The difficulty of this site is its mix of chemistry. Histidine phosphatases use a histidine and several arginines to handle phosphate, so the mouth of the pocket is strongly basic, yet aromatic and greasy side chains sit right beside the charge. A binder has to answer the positive charge with acidic groups, fill the greasy part with something of the right shape, and keep the two from interfering with each other. The binder here is a nanobody, and its third loop (CDR3) does much of the work.

Target, a histidine phosphatase family protein from Bacillaceae: MDDTRYIWILRHGLTEYNEQRRYCGWSNPSLQSSWEPSSHLIKELNLPSSCLLFSSDLLRCQETASMVYPWKKPIIDQGWREIHFGTWEGKTYEDLKENPRYRQWLNDPSLVSPPGGETLSAFHFRIQEAWETAWNHGAENTVIFTHGGVIREWIKVAADQKPSLWHIPYGGGIKASFQEREGGRVCISLQVVPSTENDNG

Starting nanobody: EVQLVESGGGLVQAGGSLRLSCAASGSDLGGYYNRWYRQAPGKQRELVASIDRDGDTAYVDSVKGRFTISRDNAENTLYLQMNSLKPEDTAVYYCWDEPDGWLDLSYWGQGTQVTVSS

Residues are numbered sequentially along each chain, not by an antibody scheme. Structures and outcomes alike are computed: a modelled interface, not a bench assay, decides whether a variant counts as better or worse. Each variant was built on the reference, meaning the best design up to that point, and all mutations are in the nanobody.

The first variant carried Ala58→Asp/Ser106→Val. Ala58, in CDR2, packed on the target's Leu165, while Ser106, in CDR3, had no steady contact. The variant outperformed the starting design in silico, and both mutations were carried forward. Asp58 only grazed Leu165 and Val106 still touched nothing, so the mutated sites don't explain the gain. The visible change was at the binder's Tyr37, which now hydrogen-bonded to the target's Asp199 and packed on Asp199 and Gly201.

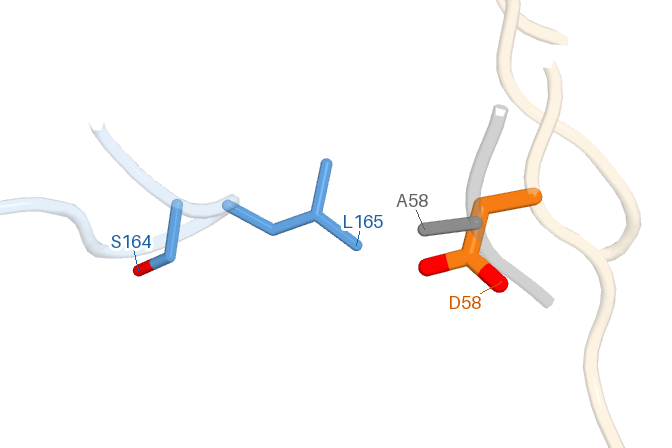
Ala58→Asp near the target's Ser164 and Leu165, with the old side chain in gray, the new one in orange and target residues in blue. In every panel, a dashed line is a polar contact in that particular model; a bond that most other predictions lack is treated as absent in the text.

Next came Tyr33→Leu/Asp100→Ser. Tyr33, in CDR1, lightly touched the target's Pro163 and Ser164; Asp100, in CDR3, hydrogen-bonded to and packed on the target's Tyr23. In silico this variant underperformed the reference, which stayed unchanged. Leu33 packed on Ser164, but Ser100 made only loose contacts around Tyr23, and the whole pose shifted. The binder's Tyr32 and Arg35 lost their polar contacts with the target's Arg152 and Asp199, a plausible cause, though the two mutations can't be separated.

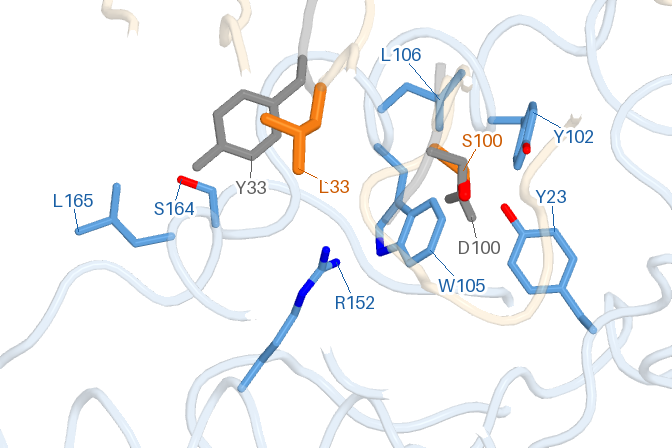
Tyr33→Leu and Asp100→Ser, with the target's Tyr23, Tyr102, Trp105, Leu106, Arg152, Ser164 and Leu165.

Another variant combined Gly31→Leu/Tyr32→Ser/Glu98→Lys/Asp100→Ser. In CDR1, Gly31 barely met the target's Leu106, and Tyr32 hydrogen-bonded to and packed on Arg152. In CDR3, Glu98 had no steady contact and Asp100 engaged Tyr23. This set outperformed the reference in silico, and all four mutations were kept. Leu31 now packed on the target's Arg103 and Asn107, and Ser100 kept the hydrogen bond to Tyr23. Ser32 and Lys98 made no steady contact. The added greasy surface of Leu31 probably helped, but the four changes came together.

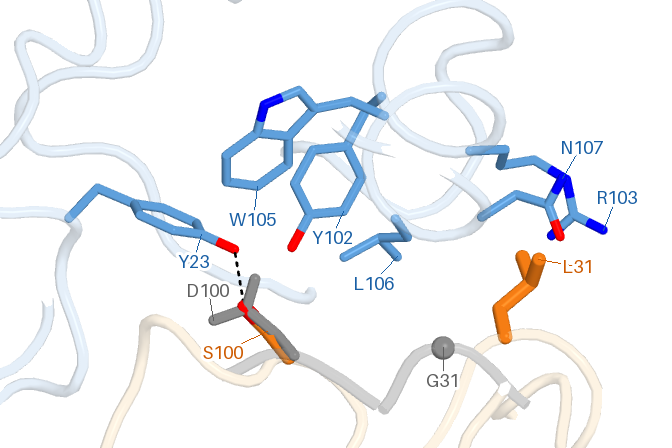
Gly31→Leu and Asp100→Ser beside the target's Tyr23, Tyr102, Arg103, Trp105, Leu106 and Asn107.

Leu31→Gly/Ser100→Asp then put the original residues back at two of those positions, removing the packing on Arg103 and Asn107 and swapping the serine that bonded to Tyr23. The variant underperformed in silico, so Leu31 and Ser100 stayed. Asp100 still hydrogen-bonded to Tyr23 and packed on it and on Leu106, whereas Gly31 had only faint contacts. Losing the leucine side chain is the likelier reason, and the pair as a whole favors Leu31 with Ser100.

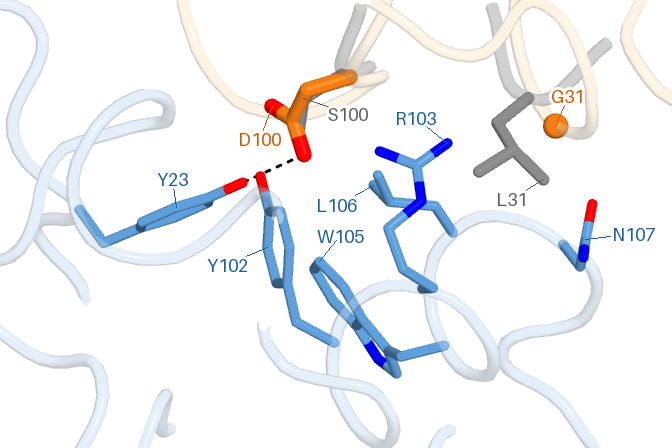
Leu31→Gly and Ser100→Asp, with the target's Tyr23, Tyr102, Arg103, Trp105, Leu106 and Asn107.

Four positions changed in Ser50→Leu/Arg53→Leu/Asp104→Phe/Leu105→Trp. In CDR2, Ser50 grazed Leu165 and Arg53 hydrogen-bonded to the backbone of the target's Leu106. In CDR3, Asp104 held a salt bridge to Arg11, a hydrogen bond to Tyr170 and a backbone hydrogen bond to Arg21, while Leu105 packed on Arg21 and Tyr93. The variant fell far behind the reference in silico, which was retained. The model found no arrangement it trusted, so new contacts can't be read. Replacing an acid that faces arginine with a neutral aromatic probably contributed.

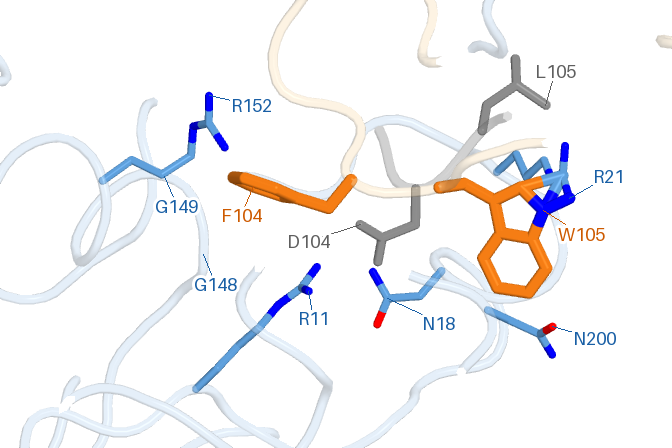
Asp104→Phe and Leu105→Trp near the target's Arg11, Asn18, Arg21, Gly148, Gly149, Arg152 and Asn200.

Gly26→Met/Pro99→Phe/Ser100→Val/Leu103→Phe enlarged four residues. The backbone of Gly26, in CDR1, hydrogen-bonded to the target's Lys97. In CDR3, Pro99 packed on Tyr93, Ser100 bonded to Tyr23, and Leu103 packed on Arg22, Tyr23 and Tyr93. In silico the result underperformed by a wide margin, and nothing was kept. Again the predicted placement was too uncertain to interpret. Added bulk may have been hard to fit, and valine can't replace serine's side-chain hydrogen bond.

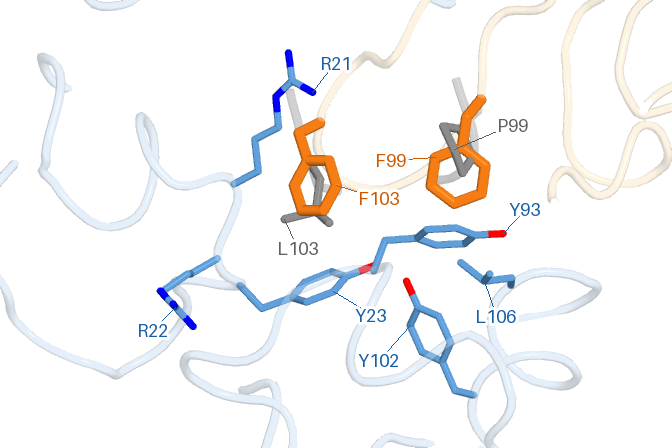
Pro99→Phe and Leu103→Phe around the target's Arg21, Arg22, Tyr23, Tyr93, Tyr102 and Leu106.

The variant Asp58→Val/Pro99→Leu/Trp102→Met/Leu103→Glu touched the center of CDR3. Asp58 had no steady contact, Pro99 and Leu103 packed as before, and Trp102 filled a greasy pocket formed by the target's Tyr23, Ile83, Phe85, Trp105, Leu120, Phe123 and Gly149. Computed performance dropped far below the reference, which was left as it was. Met102 reached only Phe85. Glu103 gained a salt bridge to Arg11 but came close to the like-charged Glu82, and the pose shifted. Val58 regained Leu165 and Leu99 still met Tyr93, so the loss of tryptophan's broad aromatic surface is a likely contributor.

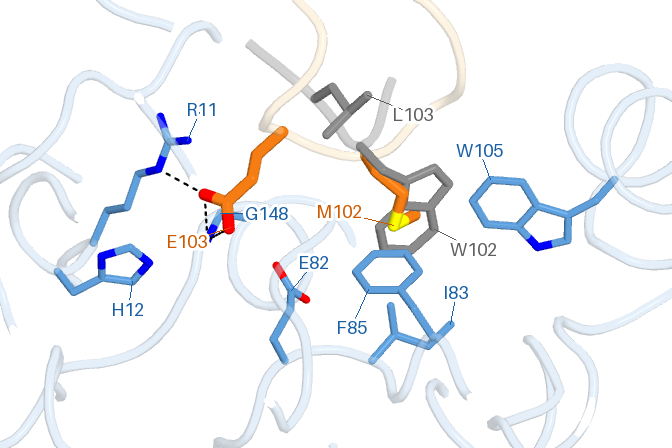
Trp102→Met and Leu103→Glu beside the target's Arg11, His12, Glu82, Ile83, Phe85, Trp105 and Gly148.

With Ser27→Gly/Leu103→His, one change was at a CDR1 residue that barely reached Tyr93 and the other at the leucine packed on Arg22, Tyr23 and Tyr93. The pair underperformed heavily in silico, and the reference stood. Gly27 had no steady contact, and His103 kept only Tyr93. The binder's Ser100 and Trp102 also lost their contacts with Tyr23. A more polar side chain seems a poor substitute for leucine here, although Ser27 changed as well.

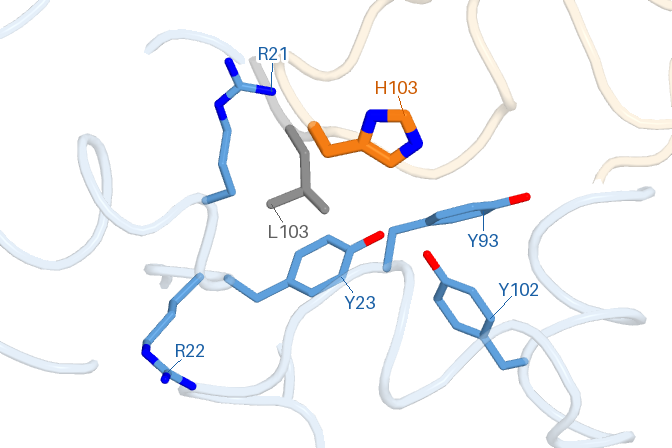
Leu103→His with the target's Arg21, Arg22, Tyr23, Tyr93 and Tyr102.

Asp28→Arg/Pro99→Ile reversed a charge in CDR1, where Asp28 formed a salt bridge with the target's Arg103, and replaced the proline packed on Tyr93. The modelled interface was much worse than the reference, so neither mutation was adopted. Ile99 still packed on Tyr93, but Arg28 had no steady partner, and Leu31 lost Arg103. Putting a positive residue where an acid had paired with arginine is the probable problem.

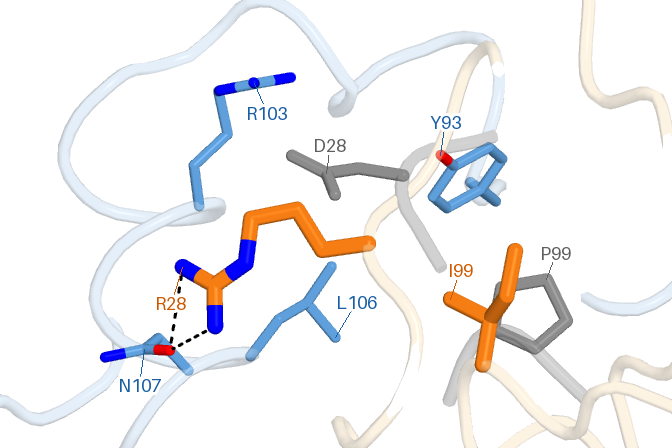
Asp28→Arg and Pro99→Ile near the target's Tyr93, Arg103, Leu106 and Asn107.

Gly26→Gln/Asp56→Asn/Asp58→Glu/Leu103→Trp spread its changes over all three loops. Gly26 made its backbone bond to Lys97, Asp56 a salt bridge to Lys162, Asp58 nothing steady, and Leu103 its usual packing. In silico the variant was far inferior, and the reference was unchanged. No reliable contacts emerged. Asparagine lacks the charge to pair with Lys162, and tryptophan is much larger than leucine; either could have hurt.

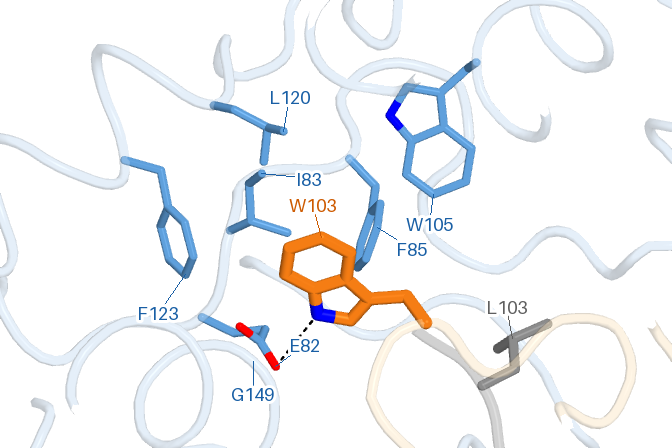
Leu103→Trp near the target's Glu82, Ile83, Phe85, Trp105, Leu120, Phe123 and Gly149.

In Asp28→Tyr/Pro99→Met/Asp104→Glu/Leu105→Trp, the aspartate paired with Arg103 became aromatic, and three neighbors in CDR3 changed: Pro99 on Tyr93, Asp104 bound to Arg11, Arg21 and Tyr170, and Leu105 on Arg21 and Tyr93. It underperformed the reference by a large margin in silico, and none of it was carried on. The binding pose was not confidently predicted. Glu104 keeps the negative charge but is longer, so charge alone may not be enough there; the other three mutations leave that open.

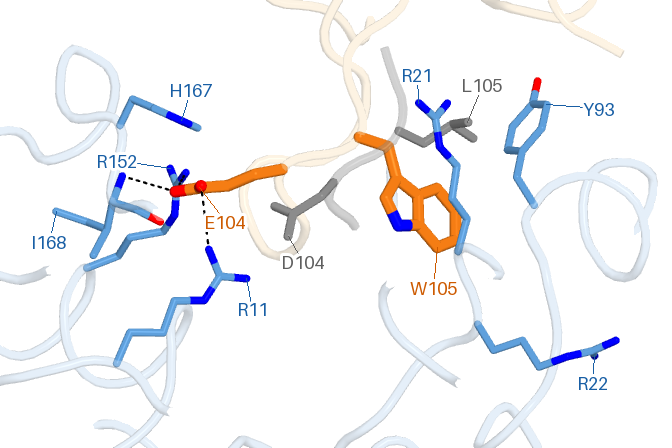
Asp104→Glu and Leu105→Trp with the target's Arg11, Arg21, Arg22, Tyr93, Arg152, His167 and Ile168.

Only two residues changed in Trp102→Phe/Asp104→Tyr: the tryptophan in the greasy pocket and the aspartate bound to Arg11, Arg21 and Tyr170. The reference outperformed this variant by far in silico and was kept. The model could not place the variant with confidence. Phenylalanine is aromatic but smaller than tryptophan, and tyrosine lacks aspartate's negative charge, so both changes plausibly weakened the predicted fit.

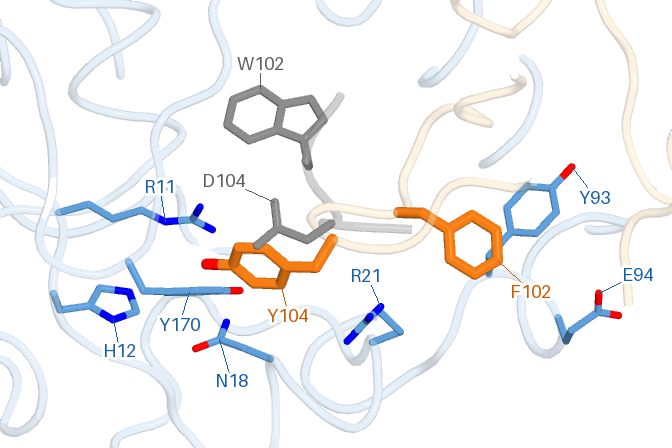
Trp102→Phe and Asp104→Tyr, laid onto the earlier design's pose, with the target's Arg11, His12, Asn18, Arg21, Tyr93, Glu94 and Tyr170.

Gly26→Ala/Arg53→Ser was smaller in scale. Gly26 supplied the backbone bond to Lys97, and the Arg53 side chain hydrogen-bonded to the backbone of Leu106. Even so, the variant underperformed strongly in silico, leaving the reference in place. Ala26 lost the Lys97 contact and Ser53 barely met Asn107. Leu31 also lost its packing on Arg103 and Asn107. Serine is probably too short to replace arginine's reach, but the share due to each mutation is unknown.

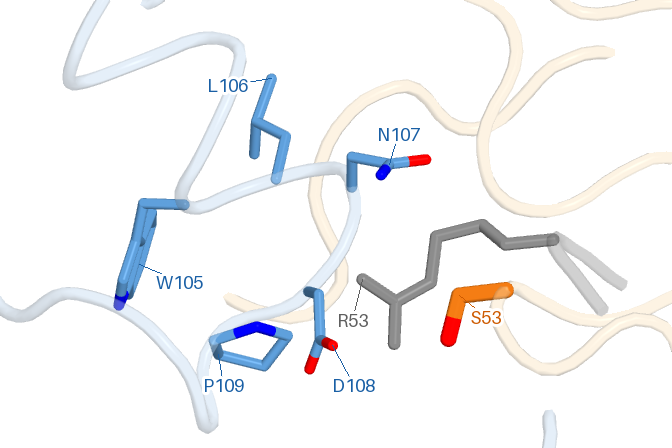
Arg53→Ser near the target's Trp105, Leu106, Asn107, Asp108 and Pro109.

The variant Arg35→Tyr/Asp52→Asn/Arg53→His/Leu103→Ile altered two arginines that hydrogen-bonded to target backbone, at Leu165 and Leu106 respectively, along with the aspartate paired with Lys162 and the leucine on Arg22, Tyr23 and Tyr93. In silico it underperformed, and the reference was retained. His53 bonded to the backbone of Asn107 and packed there, but Tyr35 only brushed Leu165, Asn52 lost Lys162, and Ile103 kept only Tyr23. The lost charge at position 52 is one likely factor among several.

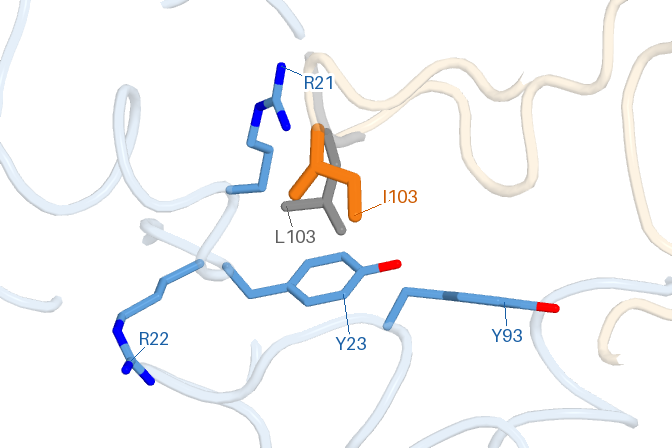
Leu103→Ile beside the target's Arg21, Arg22, Tyr23 and Tyr93.

Gly30→Ser/Gly101→Ile added side chains at two glycines. Gly30, in CDR1, had no steady contact; Gly101, in CDR3, used its backbone to hydrogen-bond to the target's Arg152. This variant outperformed the reference in silico, and both mutations were carried forward. Ile101 kept the backbone bond and also packed on Arg152, which probably helped, while Ser30 touched nothing steadily. Tyr37 again hydrogen-bonded to Asp199.

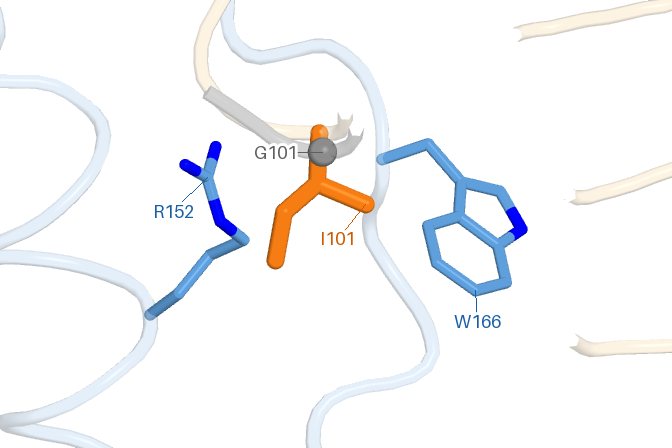
Gly101→Ile with the target's Arg152 and Trp166.

Tyr33→Asn/Ser100→Gly followed. Tyr33 had no steady contact in the new reference, and Ser100 hydrogen-bonded to Tyr23. The variant underperformed in silico and was set aside. Asn33 remained without a steady contact, and Gly100 sat loosely among Tyr23, Tyr93, Tyr102 and Leu106. Glycine has no side chain to make the serine's hydrogen bond, a likely cause. The binder's Tyr37 and Asp52 also lost their bonds to Asp199 and Lys162.

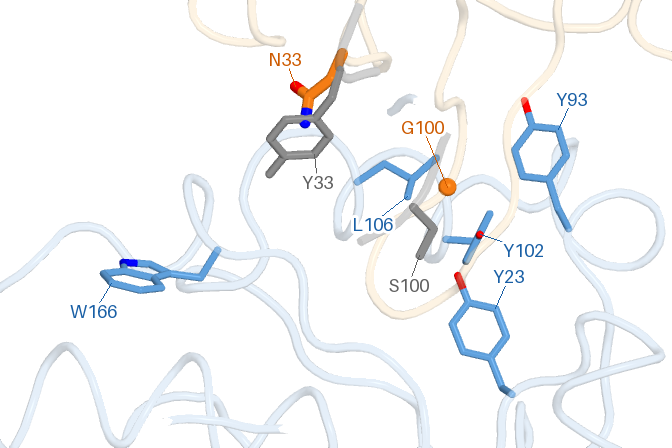
Tyr33→Asn and Ser100→Gly near the target's Tyr23, Tyr93, Tyr102, Leu106 and Trp166.

In Arg53→Leu/Ser100→Leu/Ile101→Trp/Asp104→Leu, all four positions became hydrophobic. Arg53 had bonded to the backbone of Leu106 and Asn107, Ser100 to Tyr23, Ile101 to Arg152, and Asp104 to its basic cluster. The outcome was far worse than the reference in silico, and no mutation was kept. No dependable pose was available. Removing polar and charged groups from a basic site is the simplest explanation.

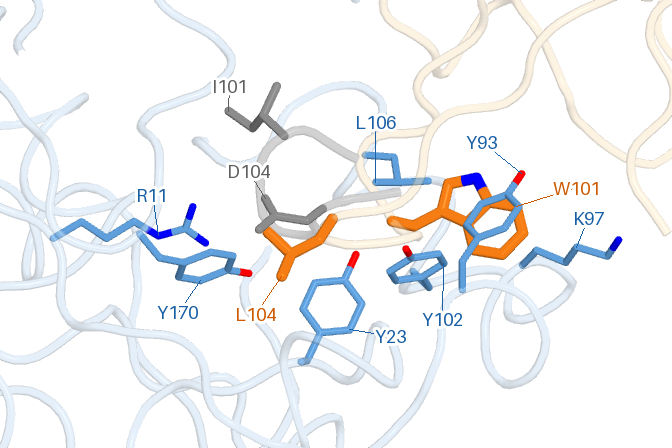
Ile101→Trp and Asp104→Leu, laid onto the earlier design's pose, with the target's Arg11, Tyr23, Tyr93, Lys97, Tyr102, Leu106 and Tyr170.

Ile101→Asn/Leu103→Ile changed the isoleucine packed on Arg152 and the leucine touching Arg22, Tyr23 and Tyr93. In silico the pair lagged far behind the reference, which was not replaced. Asn101 lost both the packing and the backbone bond to Arg152, and Ile103 kept only Tyr23. Gly26 and Leu31 also lost contacts with Lys97 and Arg103. The reduced contact at both mutated sites fits the drop, but doesn't show which mattered more.

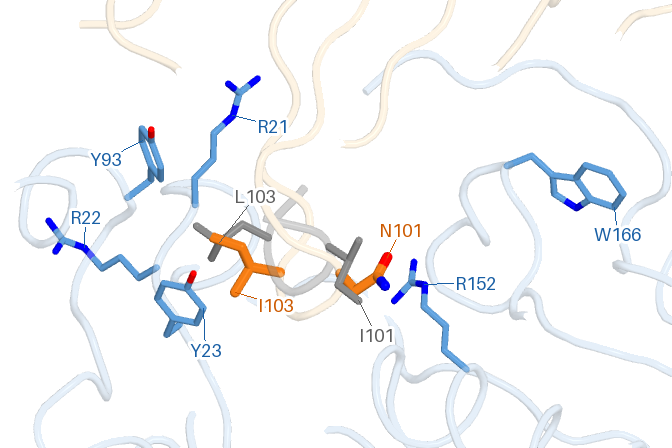
Ile101→Asn and Leu103→Ile with the target's Arg21, Arg22, Tyr23, Tyr93, Arg152 and Trp166.

The best design overall is therefore the one from the Gly30→Ser/Gly101→Ile variant, which also carries Gly31→Leu, Tyr32→Ser, Ala58→Asp, Glu98→Lys, Asp100→Ser and Ser106→Val. It outperformed the starting nanobody by a wide margin in silico, with a confidently predicted interface.

Best design: EVQLVESGGGLVQAGGSLRLSCAASGSDLSLSYNRWYRQAPGKQRELVASIDRDGDTDYVDSVKGRFTISRDNAENTLYLQMNSLKPEDTAVYYCWDKPSIWLDLVYWGQGTQVTVSS

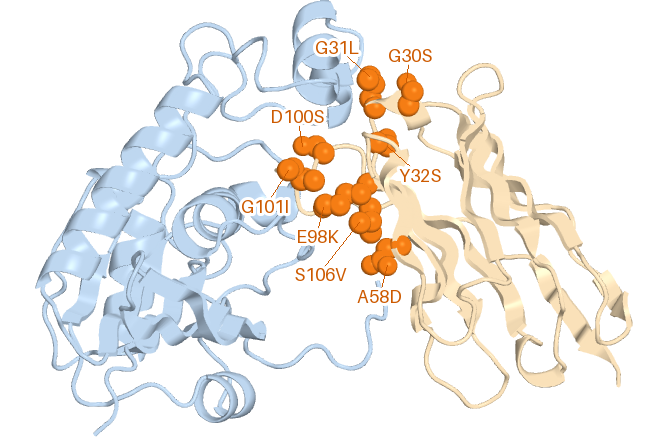
The whole complex, with the target in pale blue, the nanobody in pale orange and side chains that differ from the start shown as orange spheres.

The predictions favor a binder that matches this site's charge while filling its greasy pocket. Asp104 is the acidic anchor, facing Arg11, Arg21 and Tyr170; Phe, Tyr, Leu and even Glu all came with large losses, always alongside other mutations. Asp28, Asp52 and Asp56 pair with Arg103 and Lys162, and variants that removed those charges did worse. Trp102 suits the pocket around Phe85 and Trp105, where the variants with Met or Phe fell far behind.

Beside it, Leu103 appears closely matched to Arg22, Tyr23 and Tyr93: variants with Phe, Glu, His, Trp or Ile all lost ground. Pro99 and Leu105 are also best left alone, since even hydrophobic replacements accompanied large losses. Position 100 favors a small side chain that can hydrogen-bond to Tyr23, with Ser the better choice in the current setting. Position 101 favors Ile, which adds packing on Arg152; variants with Asn or Trp did far worse.

At the edges, Leu31 is favored over Gly, Gly26 is best kept for its backbone bond to Lys97, and Arg53 is preferred for its reach to the backbone of Leu106 and Asn107. What to avoid is neutralizing the acids, shrinking Trp102 or crowding the tightly packed CDR3. Because every variant combined mutations, these are well-supported leanings rather than isolated effects, and single-mutation tests would be the natural way to separate them.